Biochemist: What is the target?

Structural biologist: Plastocyanin from Halobacteriales, a member of a family of copper-containing electron carriers. The site combines a short helix with neighboring loops, and the binder is a nanobody.

Biochemist: Here are the sequences, numbered sequentially rather than by an antibody scheme.

Target: MERRRFIATVGSGVAAGIAGCLDVGGDPTGENEVGMTISKFRPKEIRVEPGTTVTFINTSSHTHTVTAFENATPDSVGFWSSGDFDSQSEAVSAWQNSGGGGLSPNDEFTFTFEEAATYPYFCIPHYRPEAGTGMEGRVVVEF

Starting nanobody: EVQLVESGGGVVQPGGSLRLSCVASRINISFAVMAWYRQTPGNQRDWLATIDVDDSTYYADSVKGRFTVSRDNAKNTVYLQMNSLRPEDTALYYCRDFLFDYWGQGTLVTVSS

Structure prediction before any mutation:
């Protein structure tokens, strides 16, 4: 299988929905998490080891996507995105047609990075490379 | 196929104002990141302003405070309000959909001294 699909985890209020867990540290490992603010991935870069599952959490009131830059993704890993599309062009088309791949407030998307590489990604509705403040991030997977 | 049609260009005196329109068809701009560019002869297109899906706006330093981008999703139209125009603002003005890399045909603005 040349291309792996990863299941987007839709979790209502995961950051806030662990409110019963907040008193005891419901998510103690924040280092494998990427938050989606109104216009940013936070942190912009995380560093993890191969085999790590990263959780992308929409902590904002805005809709976001997590969409790989396909040409910068190792062939052995294949394209990855919220909404589980087959390609970057398919993900962009699905968003622009009907908001496909959208992560509503408190939704989550997870992906397990098996191969050492740098994995850049972006948010389709907030992609603004010319402004220098576009919603982009990266996962650095290294030993 | 997506079409973007700019209008509202013309000749204006320095210090004047113009409002440009970009009417889109076959794309719903409420899901699009839309931008304005301009081009002078012999030069590359310069980015001016961007409006994202949430109506957040961003500007190049050269036009910040003078130009305002906005949109009316019901009319499928993006606007560029240009105030305090200067001779160096003379250019062909384009709107763009970043995600599909669609461009309009442009509308000419001439600021005559």

Structural biologist: All the structures and outcomes we discuss are inferred by computation, not measured. Each mutant is compared with the parent, the best nanobody so far.

Biochemist: Is Phe31 to Lys, in CDR1, worth pursuing?

Structural biologist: No, it is predicted to bind far worse. Phe31 lies against the target's Trp95, Gln96, Ser98 and Gly99, and its backbone hydrogen-bonds to Trp95. The mutant has no reliable placement; a flexible, charged chain probably substitutes poorly for the ring.

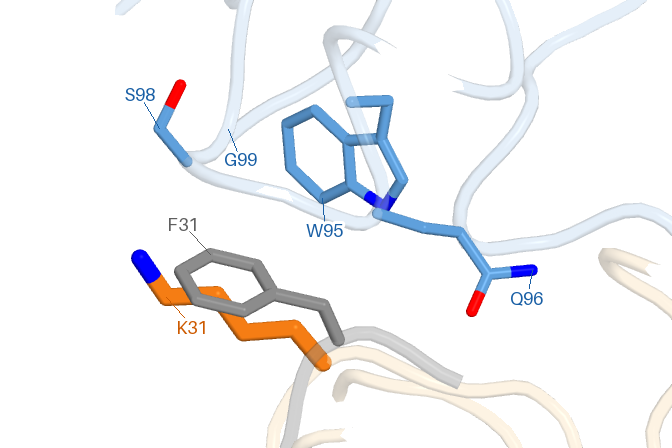
Phe31 to Lys overlaid on the parent's pose near Trp95 and Gln96, with the old side chain gray, the new one orange and target residues blue. Here and below, any dashes link polar atoms that lie close in one sampled model; some don't hold up in repeat predictions, and the text doesn't count them.

Biochemist: Should Phe98 to Leu with Phe100 to Trp, in CDR3, go into affinity maturation?

Structural biologist: No, together they seem to undermine predicted binding severely. Phe98 touches the target's Glu130, and Phe100 its helix at Val92, Ser93 and Gln96. The mutant's position is uncertain, and neither mutation can be blamed alone.

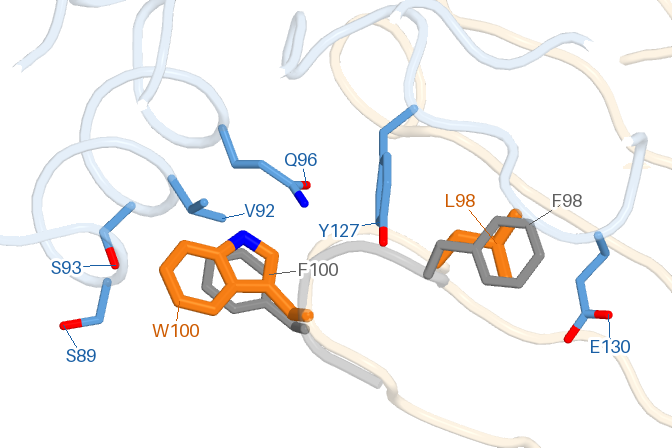
Phe98 to Leu and Phe100 to Trp overlaid on the parent's pose near target Val92, Gln96 and Glu130.

Biochemist: Should Asp55 to Gly, in CDR2, bind worse than the parent?

Structural biologist: Yes, far worse in the prediction, with no dependable pose. Asp55 has no steady target contact, so contacts don't explain this. Glycine may loosen the loop.

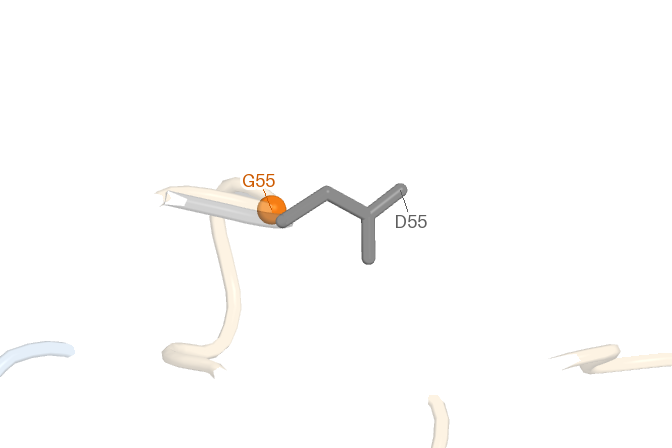
Asp55 to Gly overlaid on the parent's pose, with no target residue close enough to draw.

Biochemist: With Tyr58 to Glu, also in CDR2, do we lose affinity?

Structural biologist: Yes, predicted affinity falls sharply. Tyr58 hydrogen-bonds to the target's Arg128 and rests against it and Ala131. Glutamate could in principle pair with arginine, but no convincing complex emerges.

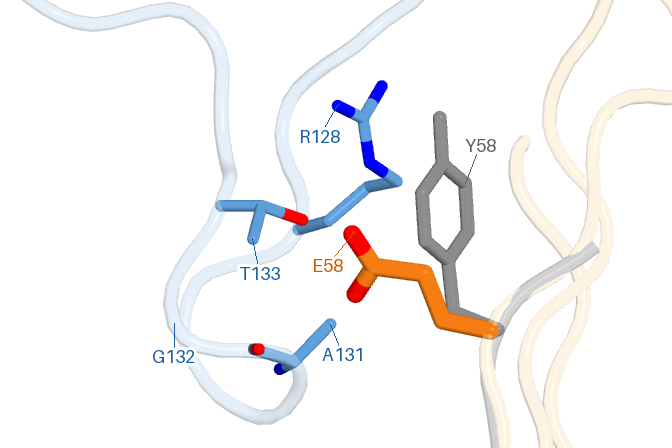
Tyr58 to Glu overlaid on the parent's pose near target Arg128 and Ala131.

Biochemist: Should Ser56 to Asn in CDR2, with Phe98 to Glu, be avoided?

Structural biologist: No, the pair boosts predicted binding and becomes the parent. Neither residue at 56 holds a steady contact, while position 98 shifts from the target's Glu130 to Pro129. The nanobody's framework Tyr37 loses its hydrogen bond to Glu130, and its Phe100 leaves Ser93. These contacts don't explain the gain or single out either mutation.

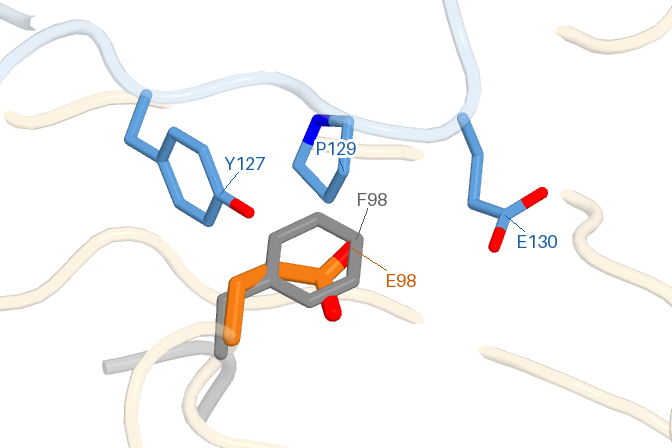
Phe98 to Glu near target Tyr127, Pro129 and Glu130.

Biochemist: Is Asp52 to Thr, in CDR2, worth pursuing?

Structural biologist: No, expect much weaker binding, with no trustworthy pose. Here Asp52 only grazes the target's Pro125 and His126, but it pairs with Arg128 in the starting design, so its charge may matter.

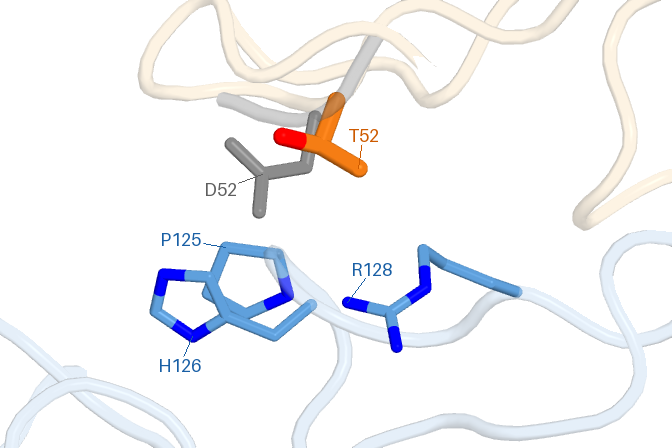
Asp52 to Thr near target Pro125, His126 and Arg128.

Biochemist: Should neighboring Val53 to Leu go into maturation?

Structural biologist: No, it seems to weaken modelled binding greatly. Val53 sits against the target's Pro125, with a hydrogen bond between their backbones. The mutant isn't placed reliably; perhaps leucine is too large for that close approach.

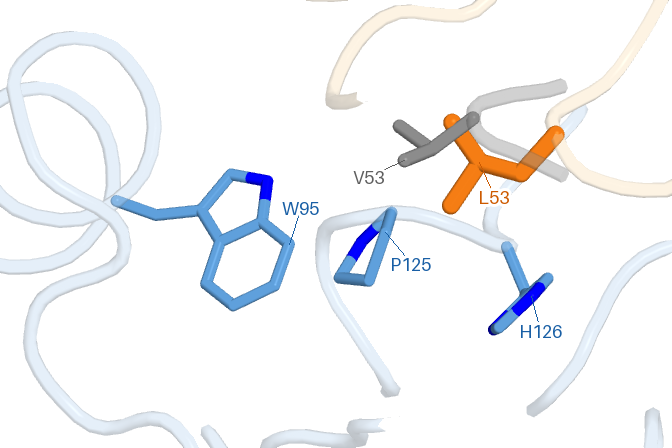
Val53 to Leu near target Trp95, Pro125 and His126.

Biochemist: Should Tyr58 to Arg bind worse than the parent?

Structural biologist: Yes, much worse, by prediction. Tyr58 leans on the target's Arg128, and the mutant finds no settled pose. Repulsion between two arginines is a plausible cause.

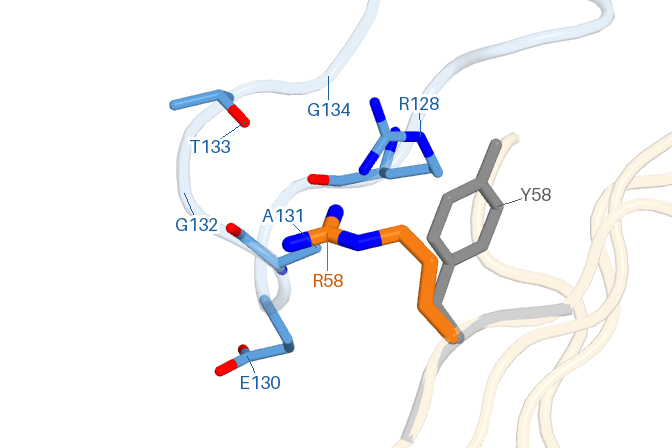
Tyr58 to Arg overlaid on the parent's pose near target Arg128, Ala131 and Thr133.

Biochemist: With Asp52 to Lys, do we lose affinity?

Structural biologist: Yes, computed affinity plunges and the pose becomes uncertain. Asp52's light contact with the target's Pro125 and His126 hardly accounts for that. Like threonine, though, lysine removes a negative charge near the target's Arg128, and it adds a positive one.

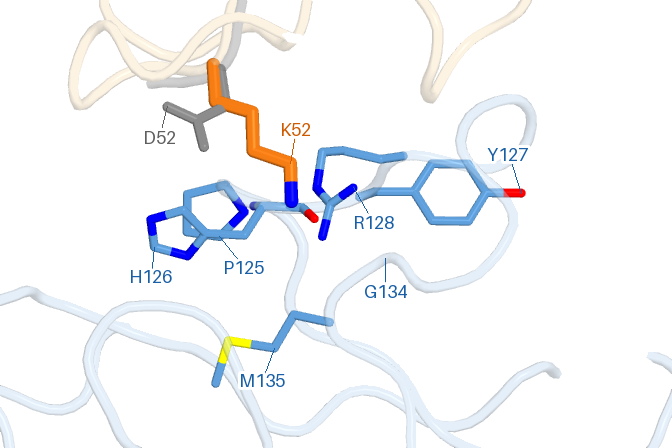
Asp52 to Lys overlaid on the parent's pose near target Pro125, His126 and Arg128.

Biochemist: Should Phe31 to Tyr with Glu98 to Phe be avoided?

Structural biologist: Yes, predicted binding drops. Tyr31 keeps the old contacts and adds the target's Asn97. Phe98 touches its Tyr127 and Glu130 as well as Pro129, and the nanobody's Tyr37 trades packing on Glu130 for a hydrogen bond. Extra contacts don't guarantee improvement, and the two mutations can't be separated here.

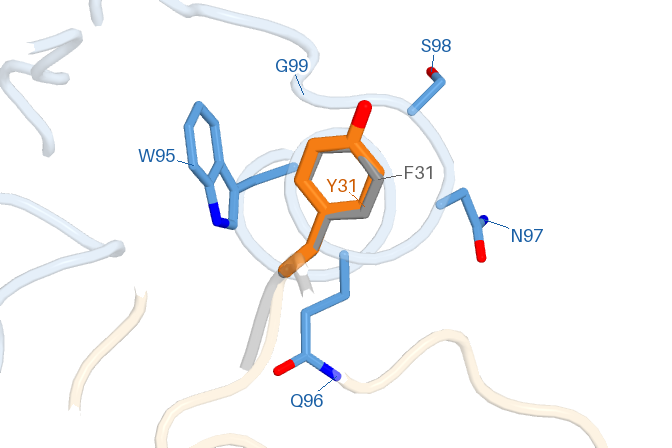
Phe31 to Tyr near target Trp95, Gln96 and Asn97.

Biochemist: Is Leu99 to Asn, in CDR3, worth pursuing?

Structural biologist: No, it is expected to bind worse. Leu99 nestles among the target's Val92, Phe122, Ile124 and Tyr127. Asparagine keeps Val92 and Tyr127 and hydrogen-bonds to Ile124's backbone, but loses Phe122. The nanobody's Tyr58 also regains its bond to Arg128. Apparently these bonds don't repay the lost hydrophobic packing.

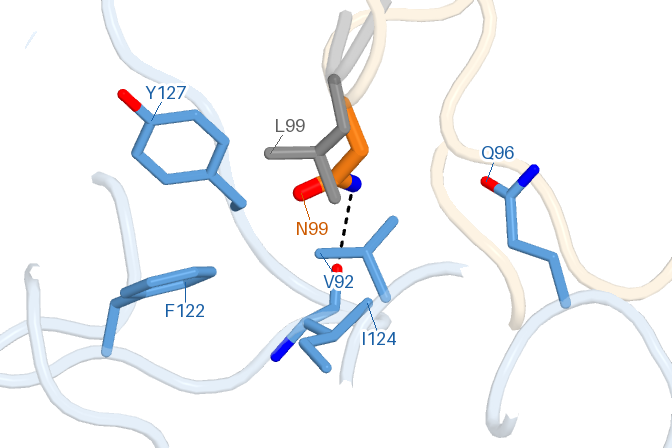
Leu99 to Asn among target Val92, Phe122, Ile124 and Tyr127.

Biochemist: Should Val33 to Thr, in CDR1, go into maturation?

Structural biologist: No, it seems to damage predicted binding badly. Valine packs against the target's Pro125. Threonine hydrogen-bonds to that proline's backbone instead, and the nanobody's Val53 loses its own bond there. The new hydroxyl may displace a more useful partner.

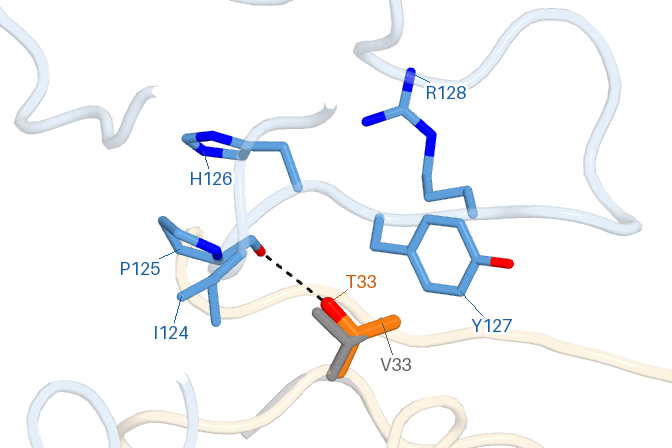
Val33 to Thr near target Pro125, His126 and Tyr127.

Biochemist: Should Val53 to Ile bind worse than the parent?

Structural biologist: Yes, predictions put it far below, without a credible pose. Isoleucine keeps valine's branching but, like leucine, adds a carbon. That suggests little spare room where Val53 meets the target's Pro125.

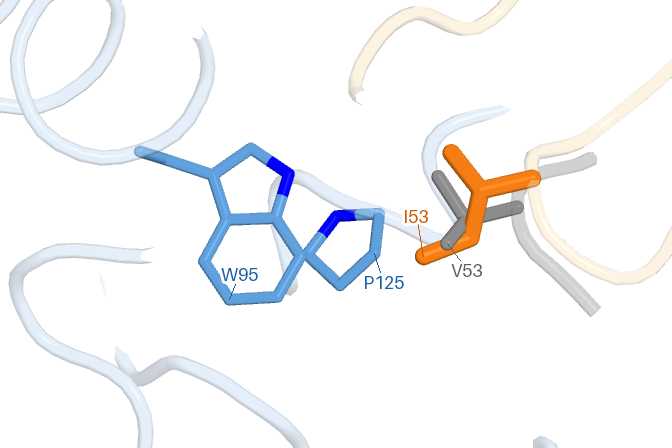
Val53 to Ile near target Trp95 and Pro125.

Biochemist: With Phe100 to Met, do we lose affinity?

Structural biologist: No, we gain predicted affinity, and this becomes the parent. Phe100 touches only the target's Gln96 in the outgoing parent; methionine reaches Val92 and Ser93 instead. Its flexible chain may fit the helix better, although the nanobody's Tyr37 stops packing against Glu130.

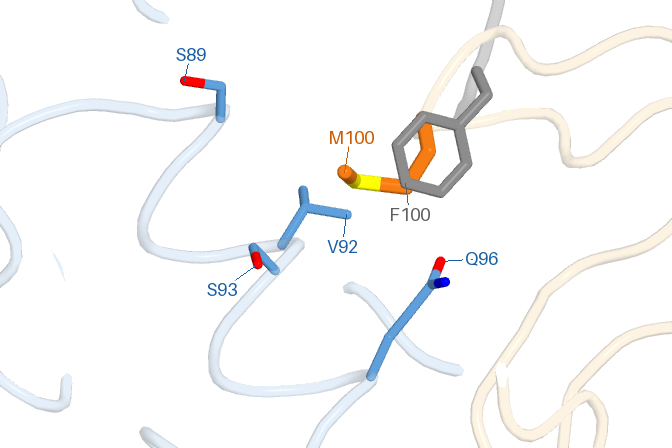
Phe100 to Met near target Val92, Ser93 and Gln96.

Biochemist: Should Tyr58 to Asp be avoided?

Structural biologist: No, it greatly boosts predicted binding and is carried forward. Where tyrosine simply rests on the target's Arg128, aspartate forms a salt bridge, touches Ala131 and hydrogen-bonds to Thr133. The nanobody's Thr50 and Asp52 also close on Arg128, and its Tyr37 bonds to Glu130 again. Glutamate fared badly here, so charge alone seems insufficient. The shorter reach may matter, though glutamate was in a different parent.

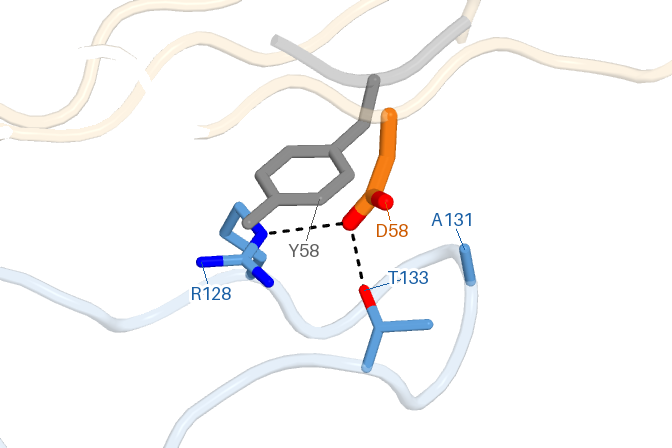
Tyr58 to Asp near target Arg128, Ala131 and Thr133.

Biochemist: Is Phe31 to Tyr with Asn56 to Arg worth pursuing?

Structural biologist: Not for binding, which is predicted to stay about the same, so the parent stands. Tyr31 reproduces phenylalanine's contacts. Arg56 touches the target's Arg128, as Asn56 does, and adds Ser39. Both may be tolerated, or their effects may cancel.

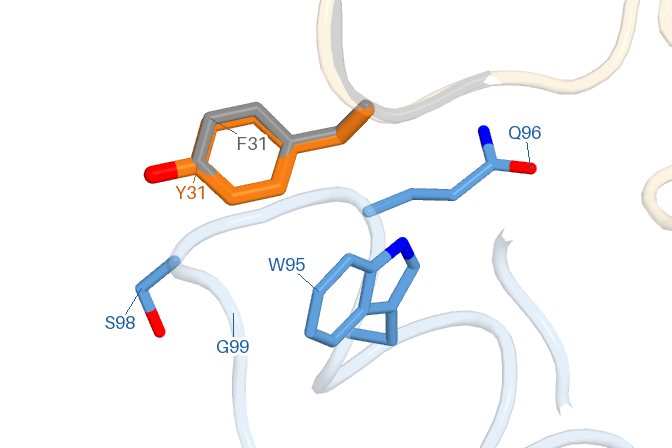
Phe31 to Tyr near target Trp95, Gln96, Ser98 and Gly99.

Biochemist: Should Phe31 to Tyr with Asp58 to Tyr go into maturation?

Structural biologist: No, the pair seems to cut predicted binding steeply. Tyr31 preserves its contacts. Tyr58 touches the target's Arg128 and Ala131 but lacks the salt bridge and the Thr133 bond. The nanobody's Thr50 and Asn56 leave Arg128, and its Tyr37 loses the Glu130 bond. Position 58 is the likely cause, given aspartate's gain on its own.

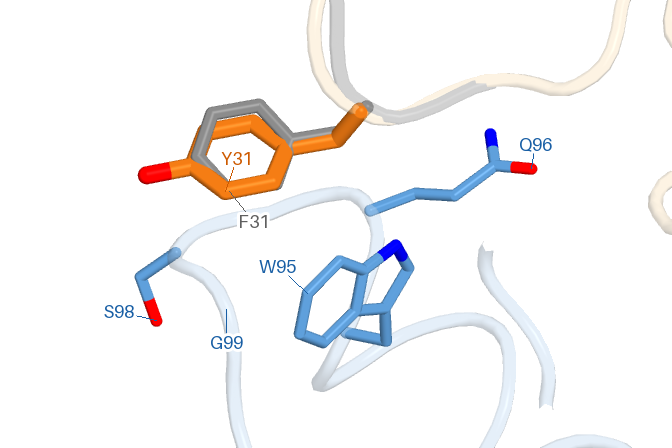
Phe31 to Tyr near target Trp95, Gln96, Ser98 and Gly99.

Biochemist: Should Val33 to Phe with Leu99 to Asn bind worse than the parent?

Structural biologist: Yes, far worse as modelled, with no clear pose. Val33 touches the target's Pro125 and Tyr127, while Leu99 fills the adjoining hydrophobic patch. Asn99 was already unfavorable alone, and Phe33 may add crowding, but its share is unknown.

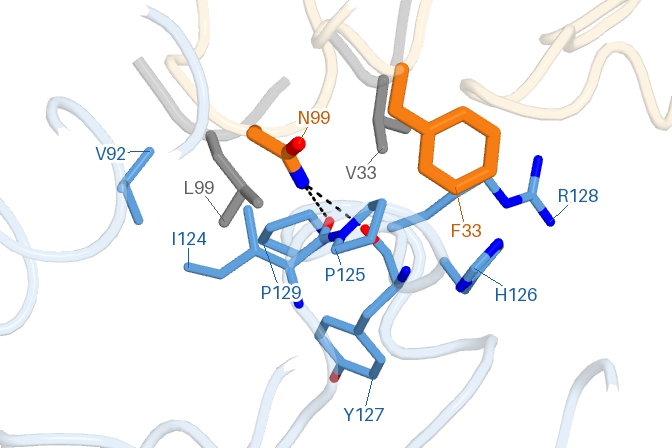
Val33 to Phe and Leu99 to Asn near target Val92, Ile124, Pro125 and Tyr127.

Biochemist: Which design comes out best overall?

Structural biologist: The one carrying Ser56 to Asn, Tyr58 to Asp, Phe98 to Glu and Phe100 to Met. It is predicted to bind far better than the start, with a confidently modelled interface.

Final nanobody: EVQLVESGGGVVQPGGSLRLSCVASRINISFAVMAWYRQTPGNQRDWLATIDVDDNTDYADSVKGRFTVSRDNAKNTVYLQMNSLRPEDTALYYCRDELMDYWGQGTLVTVSS

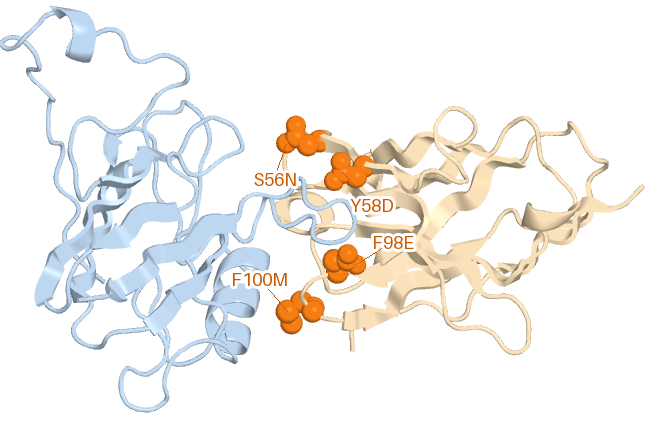
The final complex, with the target pale blue, the nanobody pale orange and side chains that differ from the start as orange spheres.

Biochemist: So what does this target want from a binder?

Structural biologist: The predictions favor short acidic side chains at nanobody positions 52 and 58, both pairing with the target's Arg128. They favor compact valines at 33 and 53 against its Pro125, leucine at 99 in its hydrophobic patch, methionine at 100 on its helix, and an aromatic ring at 31 beside its Trp95.

The nanobody's Asp54 also hydrogen-bonds to target His62 and His126, its Asp97 to Gln96, and its Tyr37 to Glu130, though none of the three is varied. Asn56 and Glu98 are favored as a pair, despite Glu98 lying near the target's like-charged Glu130.

The predictions argue against positive charge at 31, 52 or 58, glutamate at 58, extra bulk at 53, glycine at 55, and trading hydrophobic packing for hydrogen bonds at 33 or 99.